Designing a nanobody against a Kiloniella helix-turn-helix protein

The target is a helix-turn-helix domain-containing protein from Kiloniella, and the sequence shown may be just one domain of it. The site is largely helical, with hydrophobic side chains alongside charged and polar ones.

Target sequence: MQQKNTPHPVDCYVGKKLRMRRTILGISQAELADQVGISAQQVQKYEAATNRISVSKLWDFSKALNTTTEYFFRGYKD

Starting nanobody, 122 residues: EVQLQASGGGLVQAGGSLRLSCAASGSTLDIVSRAWYRQSPGKERELVAKSKGIKITYADSVKGRFTISNDAAKNTVDLQMNSLKPEDTAVYYCNAQVVRYRGGGYSIPEVWGQGTQVTVSS

This is the structural model for those sequences.
């Protein structure tokens, strides 16, 4: 497995929040990917923070998961 | 403690409309699902409409007449009730599942609001 750069802590947190919300709603990575028009592998990478999530994609995720963009930052502490 | 506040009930003539609203207390709530139930005299409480993520479910008796909608930013869920019939007379209750974080884990308890009376006269 190739070594990746260390992601920014905020990107890691957002990825974890994405996975948490998706899992709590009972939605698979594939189902979420279909909803926002990307591959399941892309969703996996976003959740693991091996890809950065653009602001526009974060907005798309907030709508697909019936939440706000603010949700992804709730509870984050430096 | 999370509390739900329902409003919008009342008396209306058959064929009329009402809009129920349910607001959840708190500014940082992680709401998983929102639902409206109703209970008529002598009957068991029944699901009217439920929203979980993008999935919406309606009781057969209200399909096409009632519409559930929610505002994630305001933590509200509304039930627009059109073409009301006397058989829609009931106490309407809002319900939500809200994530509660505790000790590094979480749970998803159900929360119920107080009922609001809807009466449809012929």
């Amino acid at each position: 497995m190739q070594q990746k750069n260390t992601p920014h802590p905020v990107d890691c947190y957002v990825g974890k929040k994405l996975r948490m919300r998706r899992t709590i709603l009972g939605i698979s990575q594939a189902e979420l990917a279909d909803q926002v028009g990307i591959s399941a592998q892309q969703v996996q990478k976003y959740e693991a923070a091996t890809n950065r999530i653009s602001v526009s994609k974060l907005w798309d995720f907030s709508k697909a998961l019936n939440t706000t963009t603010e949700y992804f930052f709730r509870g984050y502490k430096d | 403690e999370v509390q739900l506040q329902a409003s919008g009930g009342g008396l209306v003539q058959a064929g009329g409309s009402l809009r129920l609203s349910c607001a959840a207390s708190g500014s940082t709530l992680d709401i998983v699902s929102r639902a409206w139930y109703r209970q008529s005299p002598g009957k068991e409480r029944e699901l009217v409409a439920k929203s979980k993520g993008i999935k919406i479910t309606y009781a057969d008796s209200v399909k096409g007449r009632f519409t559930i909608s929610n505002d994630a930013a305001k933590n509200t869920v509304d039930l627009q009730m059109n073409s009301l019939k006397p058989e829609d007379t009931a106490v309407y209750y809002c319900n939500a599942q809200v994530v509660r974080y505790r000790g590094g884990g979480y749970s998803i308890p159900e929360v119920w609001g107080q009922g609001t009376q809807v009466t449809v006269s012929s």

Numbering runs sequentially along each chain and follows no antibody scheme. All structures and binding outcomes here come from computation, not measurement.

At the start, the binder's CDR1 loop meets target R21, I24, Y71 and R74, CDR2 meets target L25 and A64, and CDR3 meets target M20 and I24. The framework touches target N66 and T67. Each design modifies the running best, initially this nanobody.

Q: Binder V32 and Y106 both rest against target I24. Is V32S+Y106S a good or bad idea for predicted binding?

A: A bad idea; predicted binding drops sharply, and the starting design stays. No reliable bound arrangement emerges. Small, polar serines probably cover the hydrophobic I24 poorly, though either replacement could be responsible.

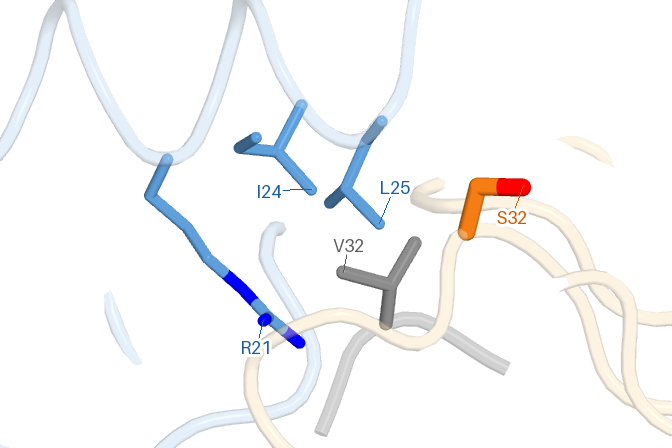
V32S near target R21, I24 and L25, with the old side chain gray, the new one orange and target residues blue. Each close-up shows one of several predicted models, with close polar atoms joined by dashes; only those that persist from model to model count as bonds in the text.

Q: Binder D30 lies against target Y71 and forms a salt bridge with R74, while binder G53 grazes target L25 and N66. Does D30E+G53A weaken or strengthen modelled binding?

A: It strengthens modelled binding, and both replacements enter the running best. E30 keeps the Y71 contact without the salt bridge, and A53 sits against L25. Binder V32 moves from target I24 to L25, and binder N70 settles against target N66. Alanine's methyl group may improve hydrophobic packing, but neither replacement is tested alone.

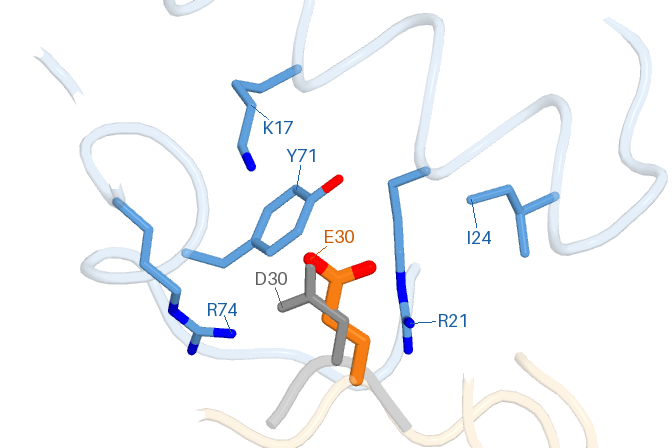
D30E with target K17, R21, I24, Y71 and R74.

Q: Binder E30 contacts target Y71, and binder I54 contacts target Q35 and A64. What is the expected binding outcome of E30M+I54V relative to the running best?

A: Likely much impaired, with no dependable placement of the binder. Methionine removes a negative charge near basic target residues and valine shortens a packing side chain, so either could matter.

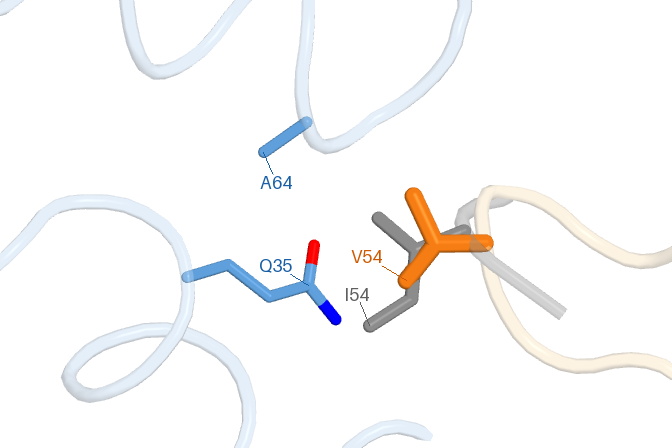
I54V beside target Q35 and A64.

Q: Binder E30 leans on target Y71. How does predicted affinity change with E30G alone?

A: Predicted affinity falls steeply, and the complex cannot be modelled with confidence. This isolates position 30 as important. Glycine gives up both packing and charge, and may also loosen CDR1.

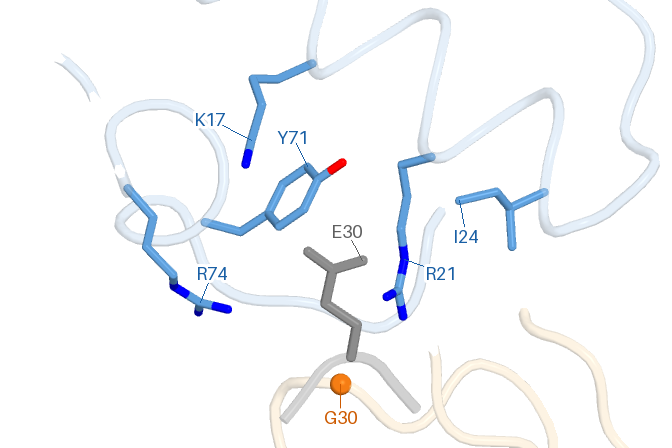
E30G among target K17, R21, I24, Y71 and R74.

Q: Binder I54 meets target Q35 and A64, while binder I108 in CDR3 only brushes target I24. I54N+I108P: good idea or bad idea for predicted binding?

A: Bad idea; predicted binding drops greatly, leaving no trustworthy geometry. Asparagine may suit the surface around A64 less well than a hydrophobic residue, or proline may distort CDR3.

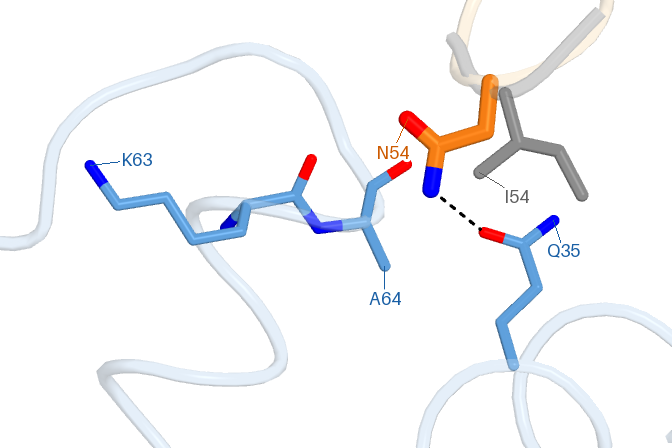
I54N near target Q35, K63 and A64.

Q: Binder V32 touches target L25, and binder Y106 touches target I24. Is V32M+Y106F predicted to weaken or strengthen binding?

A: It weakens predicted binding greatly. Yet M32 reaches target R21, I24 and L25, and F106 stays on I24. Binder A53 also gains target L65, and binder K55 forms a salt bridge with target E31. These added contacts do not explain the loss.

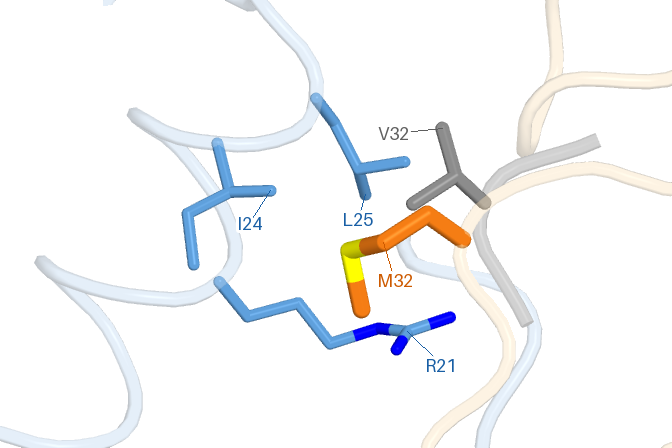
V32M with target R21, I24 and L25.

Q: Binder A53 sits against target L25. Report the expected binding outcome of A53W relative to the running best.

A: Likely impaired. W53 contacts target L25, A64 and N66 and hydrogen-bonds to the A64 backbone, but the binder shifts. Its K52 and K55 gain hydrogen bonds to the target backbone and its V32 regains target I24, while its T28, E30 and I31 lose their interactions with target R74, Y71 and R21, respectively. The bulky ring seems to gain local contact at the expense of those CDR1 anchors.

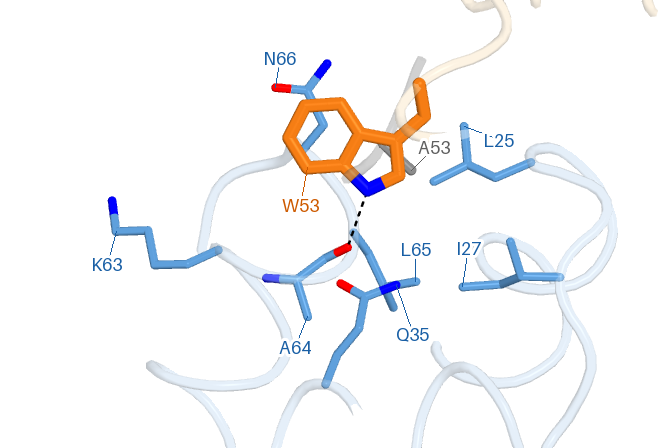
A53W amid target residues including L25, A64, L65 and N66.

Q: Binder T28 rests on target R74, and the backbone of binder I31 hydrogen-bonds to target R21. Describe the change in predicted affinity resulting from T28L+I31T.

A: Predicted affinity falls. T31 keeps the backbone bond, but L28 only skims target E70 and R74. Binder V32, N70 and A72 also lose their packing. Leucine may be a poor partner for those charged residues, although threonine could also alter the loop.

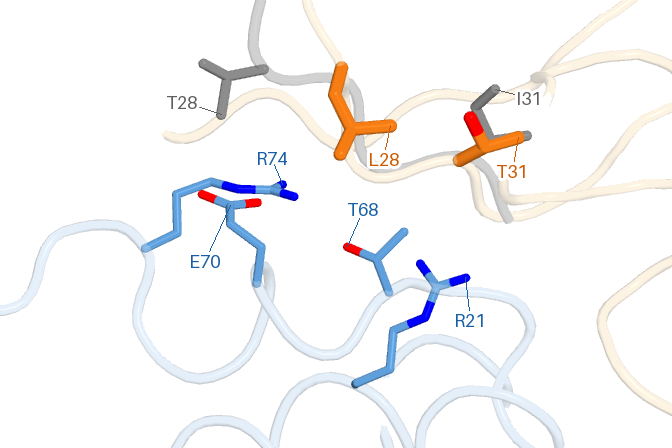
T28L+I31T with target R21, T68, E70 and R74.

Q: Binder E30 contacts target Y71, and binder Y106 contacts target I24. Is E30D+Y106F a good or bad idea for modelled binding?

A: A bad idea; modelled binding drops sharply, and no convincing complex forms. The starting design accommodates aspartate, so the loss may reflect the missing tyrosine hydroxyl or a poor fit between binder D30 and A53 in the same design. The cause remains unclear.

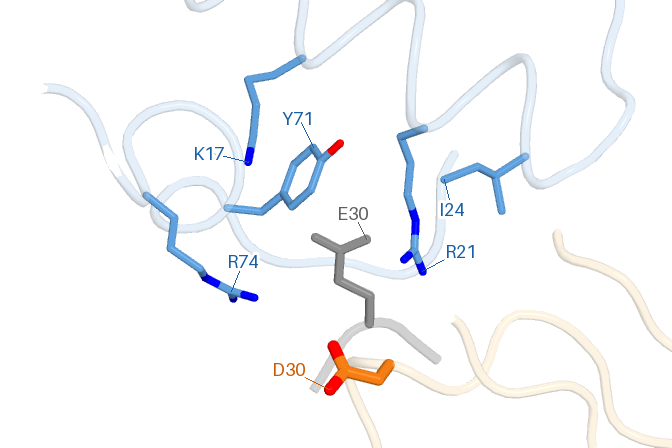
E30D near target K17, R21, I24, Y71 and R74.

Q: Binder I31 engages target R21 through its backbone. Does I31M weaken or strengthen predicted binding?

A: It weakens predicted binding severely, and the binder's placement becomes uncertain. A backbone contact does not explain this, since methionine could make it too. Branched isoleucine may instead support the shape of CDR1.

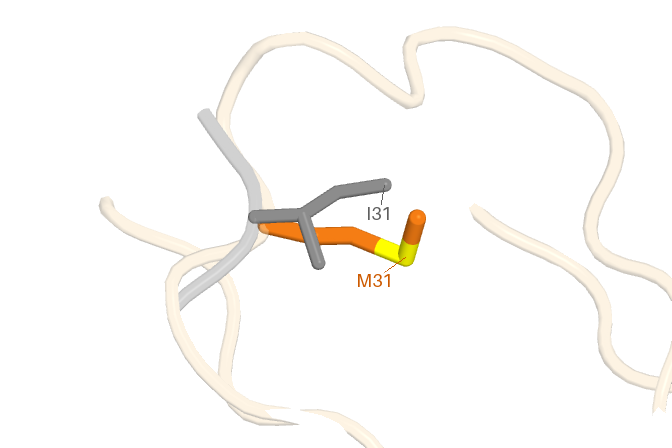
I31M, with no target residue close enough to be drawn.

Q: Binder T28 lies against target R74. What binding outcome is expected from T28Q relative to the running best?

A: Likely improved, and T28Q is carried forward. Q28 still lies against R74, hydrogen-bonds to it through the backbone and adds a hydrogen bond to target E70. Glutamine's reach and polar amide probably suit this charged patch, offering bonding that the earlier leucine side chain cannot.

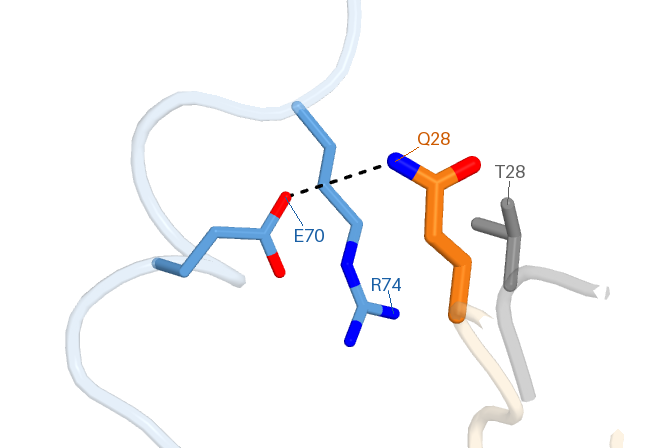
T28Q beside target E70 and R74.

Q: Binder L29 now makes only faint contact with target R74, and binder Y106 rests on target I24. How does L29I+Y106F change predicted affinity?

A: Predicted affinity falls. F106 stays on I24, and I29 makes a backbone hydrogen bond to R74, but binder Q28 loses its own bond and packing there. That loss may outweigh binder E30's new salt bridge with target R21 and hydrogen bond to Y71. Y106F may contribute too, as every design carrying it fares worse, although it never appears alone.

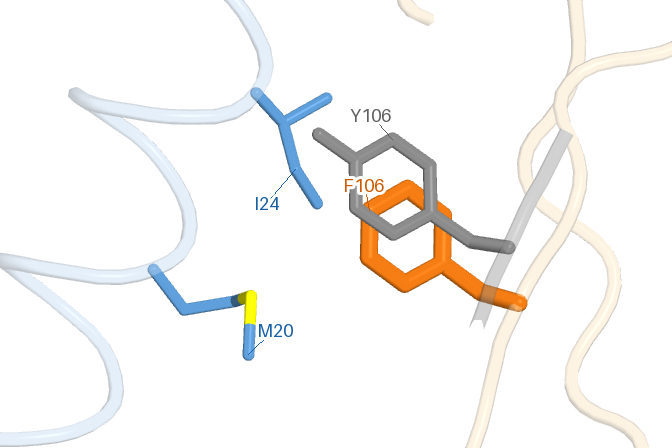
Y106F beside target M20 and I24.

Q: Binder I54 touches target Q35 and A64, and binder Y106 touches target I24. I54F+Y106W: good idea or bad idea for predicted binding?

A: Good idea; predicted affinity rises, and both replacements join the running best. F54 spans target I27, E31, Q35 and A64, with a backbone-to-backbone hydrogen bond to A64. W106 stays on I24, and binder A53 gains target L65. The phenyl ring plausibly fills its patch more fully than isoleucine, though tryptophan may share the credit.

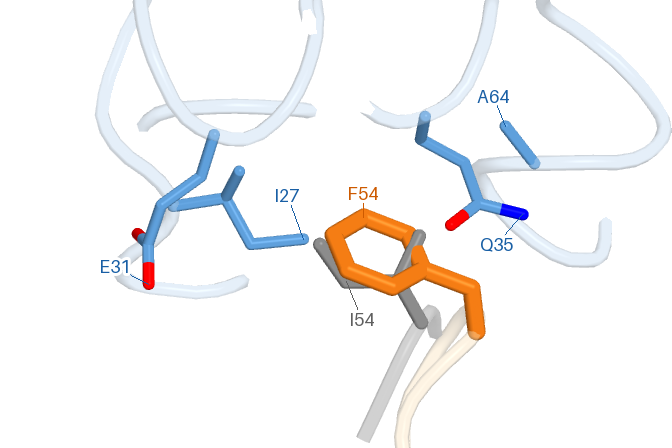
I54F with target I27, E31, Q35 and A64.

Q: Binder F54 covers target I27, E31, Q35 and A64, and binder V99 meets target I24. Is F54I+V99S expected to weaken or strengthen binding?

A: It is expected to weaken binding greatly. I54 lacks the E31 contact and the backbone bond to A64, and S99 scarcely reaches I24. Binder Q28 loses its backbone bond to target R74, and binder V32 leaves target L25. Thinner hydrophobic packing probably outweighs a new hydrogen bond from binder K55 to the backbone of target G26.

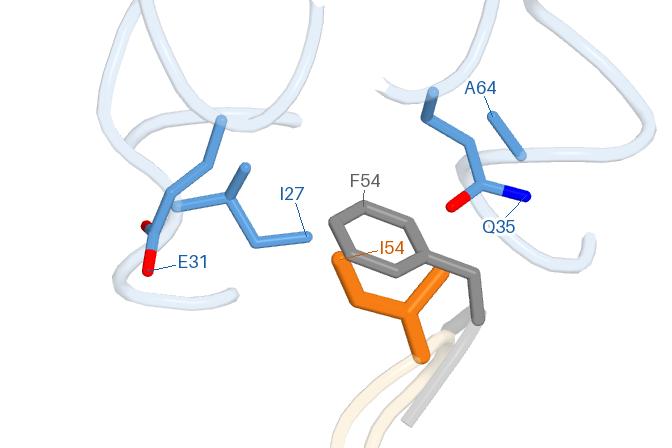
F54I with target I27, E31, Q35 and A64.

Q: Binder L29 grazes target R74, and binder A53 nestles against target L25 and L65. Report the expected binding outcome of L29Y+A53P relative to the running best.

A: Likely much impaired, with no reliable bound structure. Proline may strain CDR2, or the larger tyrosine may disturb CDR1.

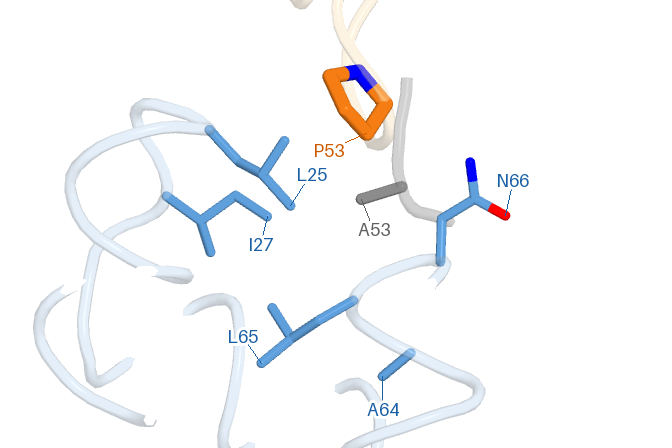
A53P near target L25, I27, A64, L65 and N66.

Q: Binder F54 lies across target I27, E31, Q35 and A64, while binder W106 covers target I24. Describe the change in predicted affinity resulting from F54Q+W106I.

A: Predicted affinity falls steeply. Q54 keeps Q35 and A64 and hydrogen-bonds to the backbones of target K63 and A64, but gives up I27 and E31. I106 makes no lasting contact. Binder A53 loses target L65, and binder K55 loses a salt bridge with target E31. Polar bonds apparently cannot make up for the lost aromatic surfaces.

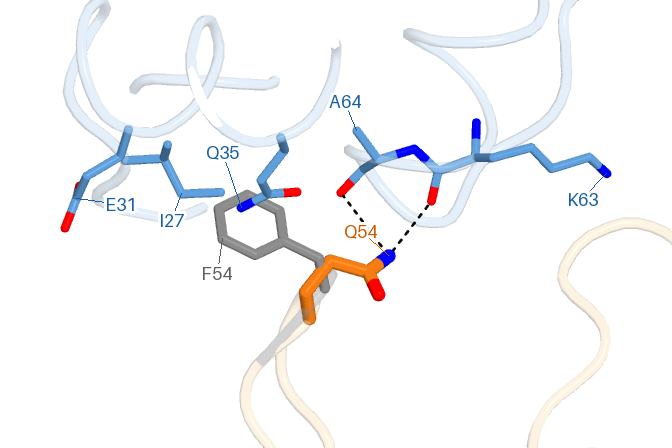
F54Q among target I27, E31, Q35, K63 and A64.

The best design overall carries T28Q+D30E+G53A+I54F+Y106W. It is predicted to bind far better than the starting nanobody, and its interface is modelled with confidence.

Final sequence: EVQLQASGGGLVQAGGSLRLSCAASGSQLEIVSRAWYRQSPGKERELVAKSKAFKITYADSVKGRFTISNDAAKNTVDLQMNSLKPEDTAVYYCNAQVVRYRGGGWSIPEVWGQGTQVTVSS

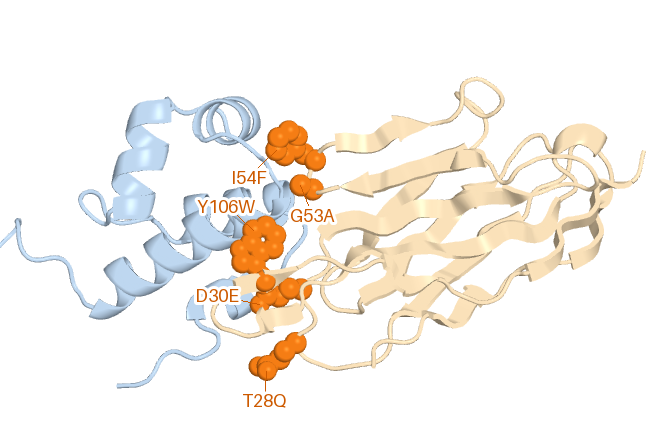
The whole final complex, with the target pale blue, the binder pale orange and side chains that differ from the start as orange spheres.

The predictions favor a binder that meets target E70, Y71 and R74 with long polar side chains: glutamine at binder position 28 and glutamate at 30. Isoleucine is preferred to methionine at binder position 31, whose backbone bonds to target R21. Around target L25 and L65, the predictions favor compact hydrophobic residues, binder V32 and A53. Aromatic rings do well together at binder position 54, across target I27, E31, Q35 and A64, and at 106, which joins binder V99 on target I24. Binder K52, K55, N70 and A72 add contacts but are untested.

The predictions disfavor glycine at binder position 30 and tryptophan at 53. Less certainly, since the evidence comes from paired replacements, they disfavor polar residues at the hydrophobic contacts, prolines at 53 or 108, and phenylalanine at 106. Added contacts alone do not ensure better predicted binding, especially when existing CDR1 contacts are lost in exchange.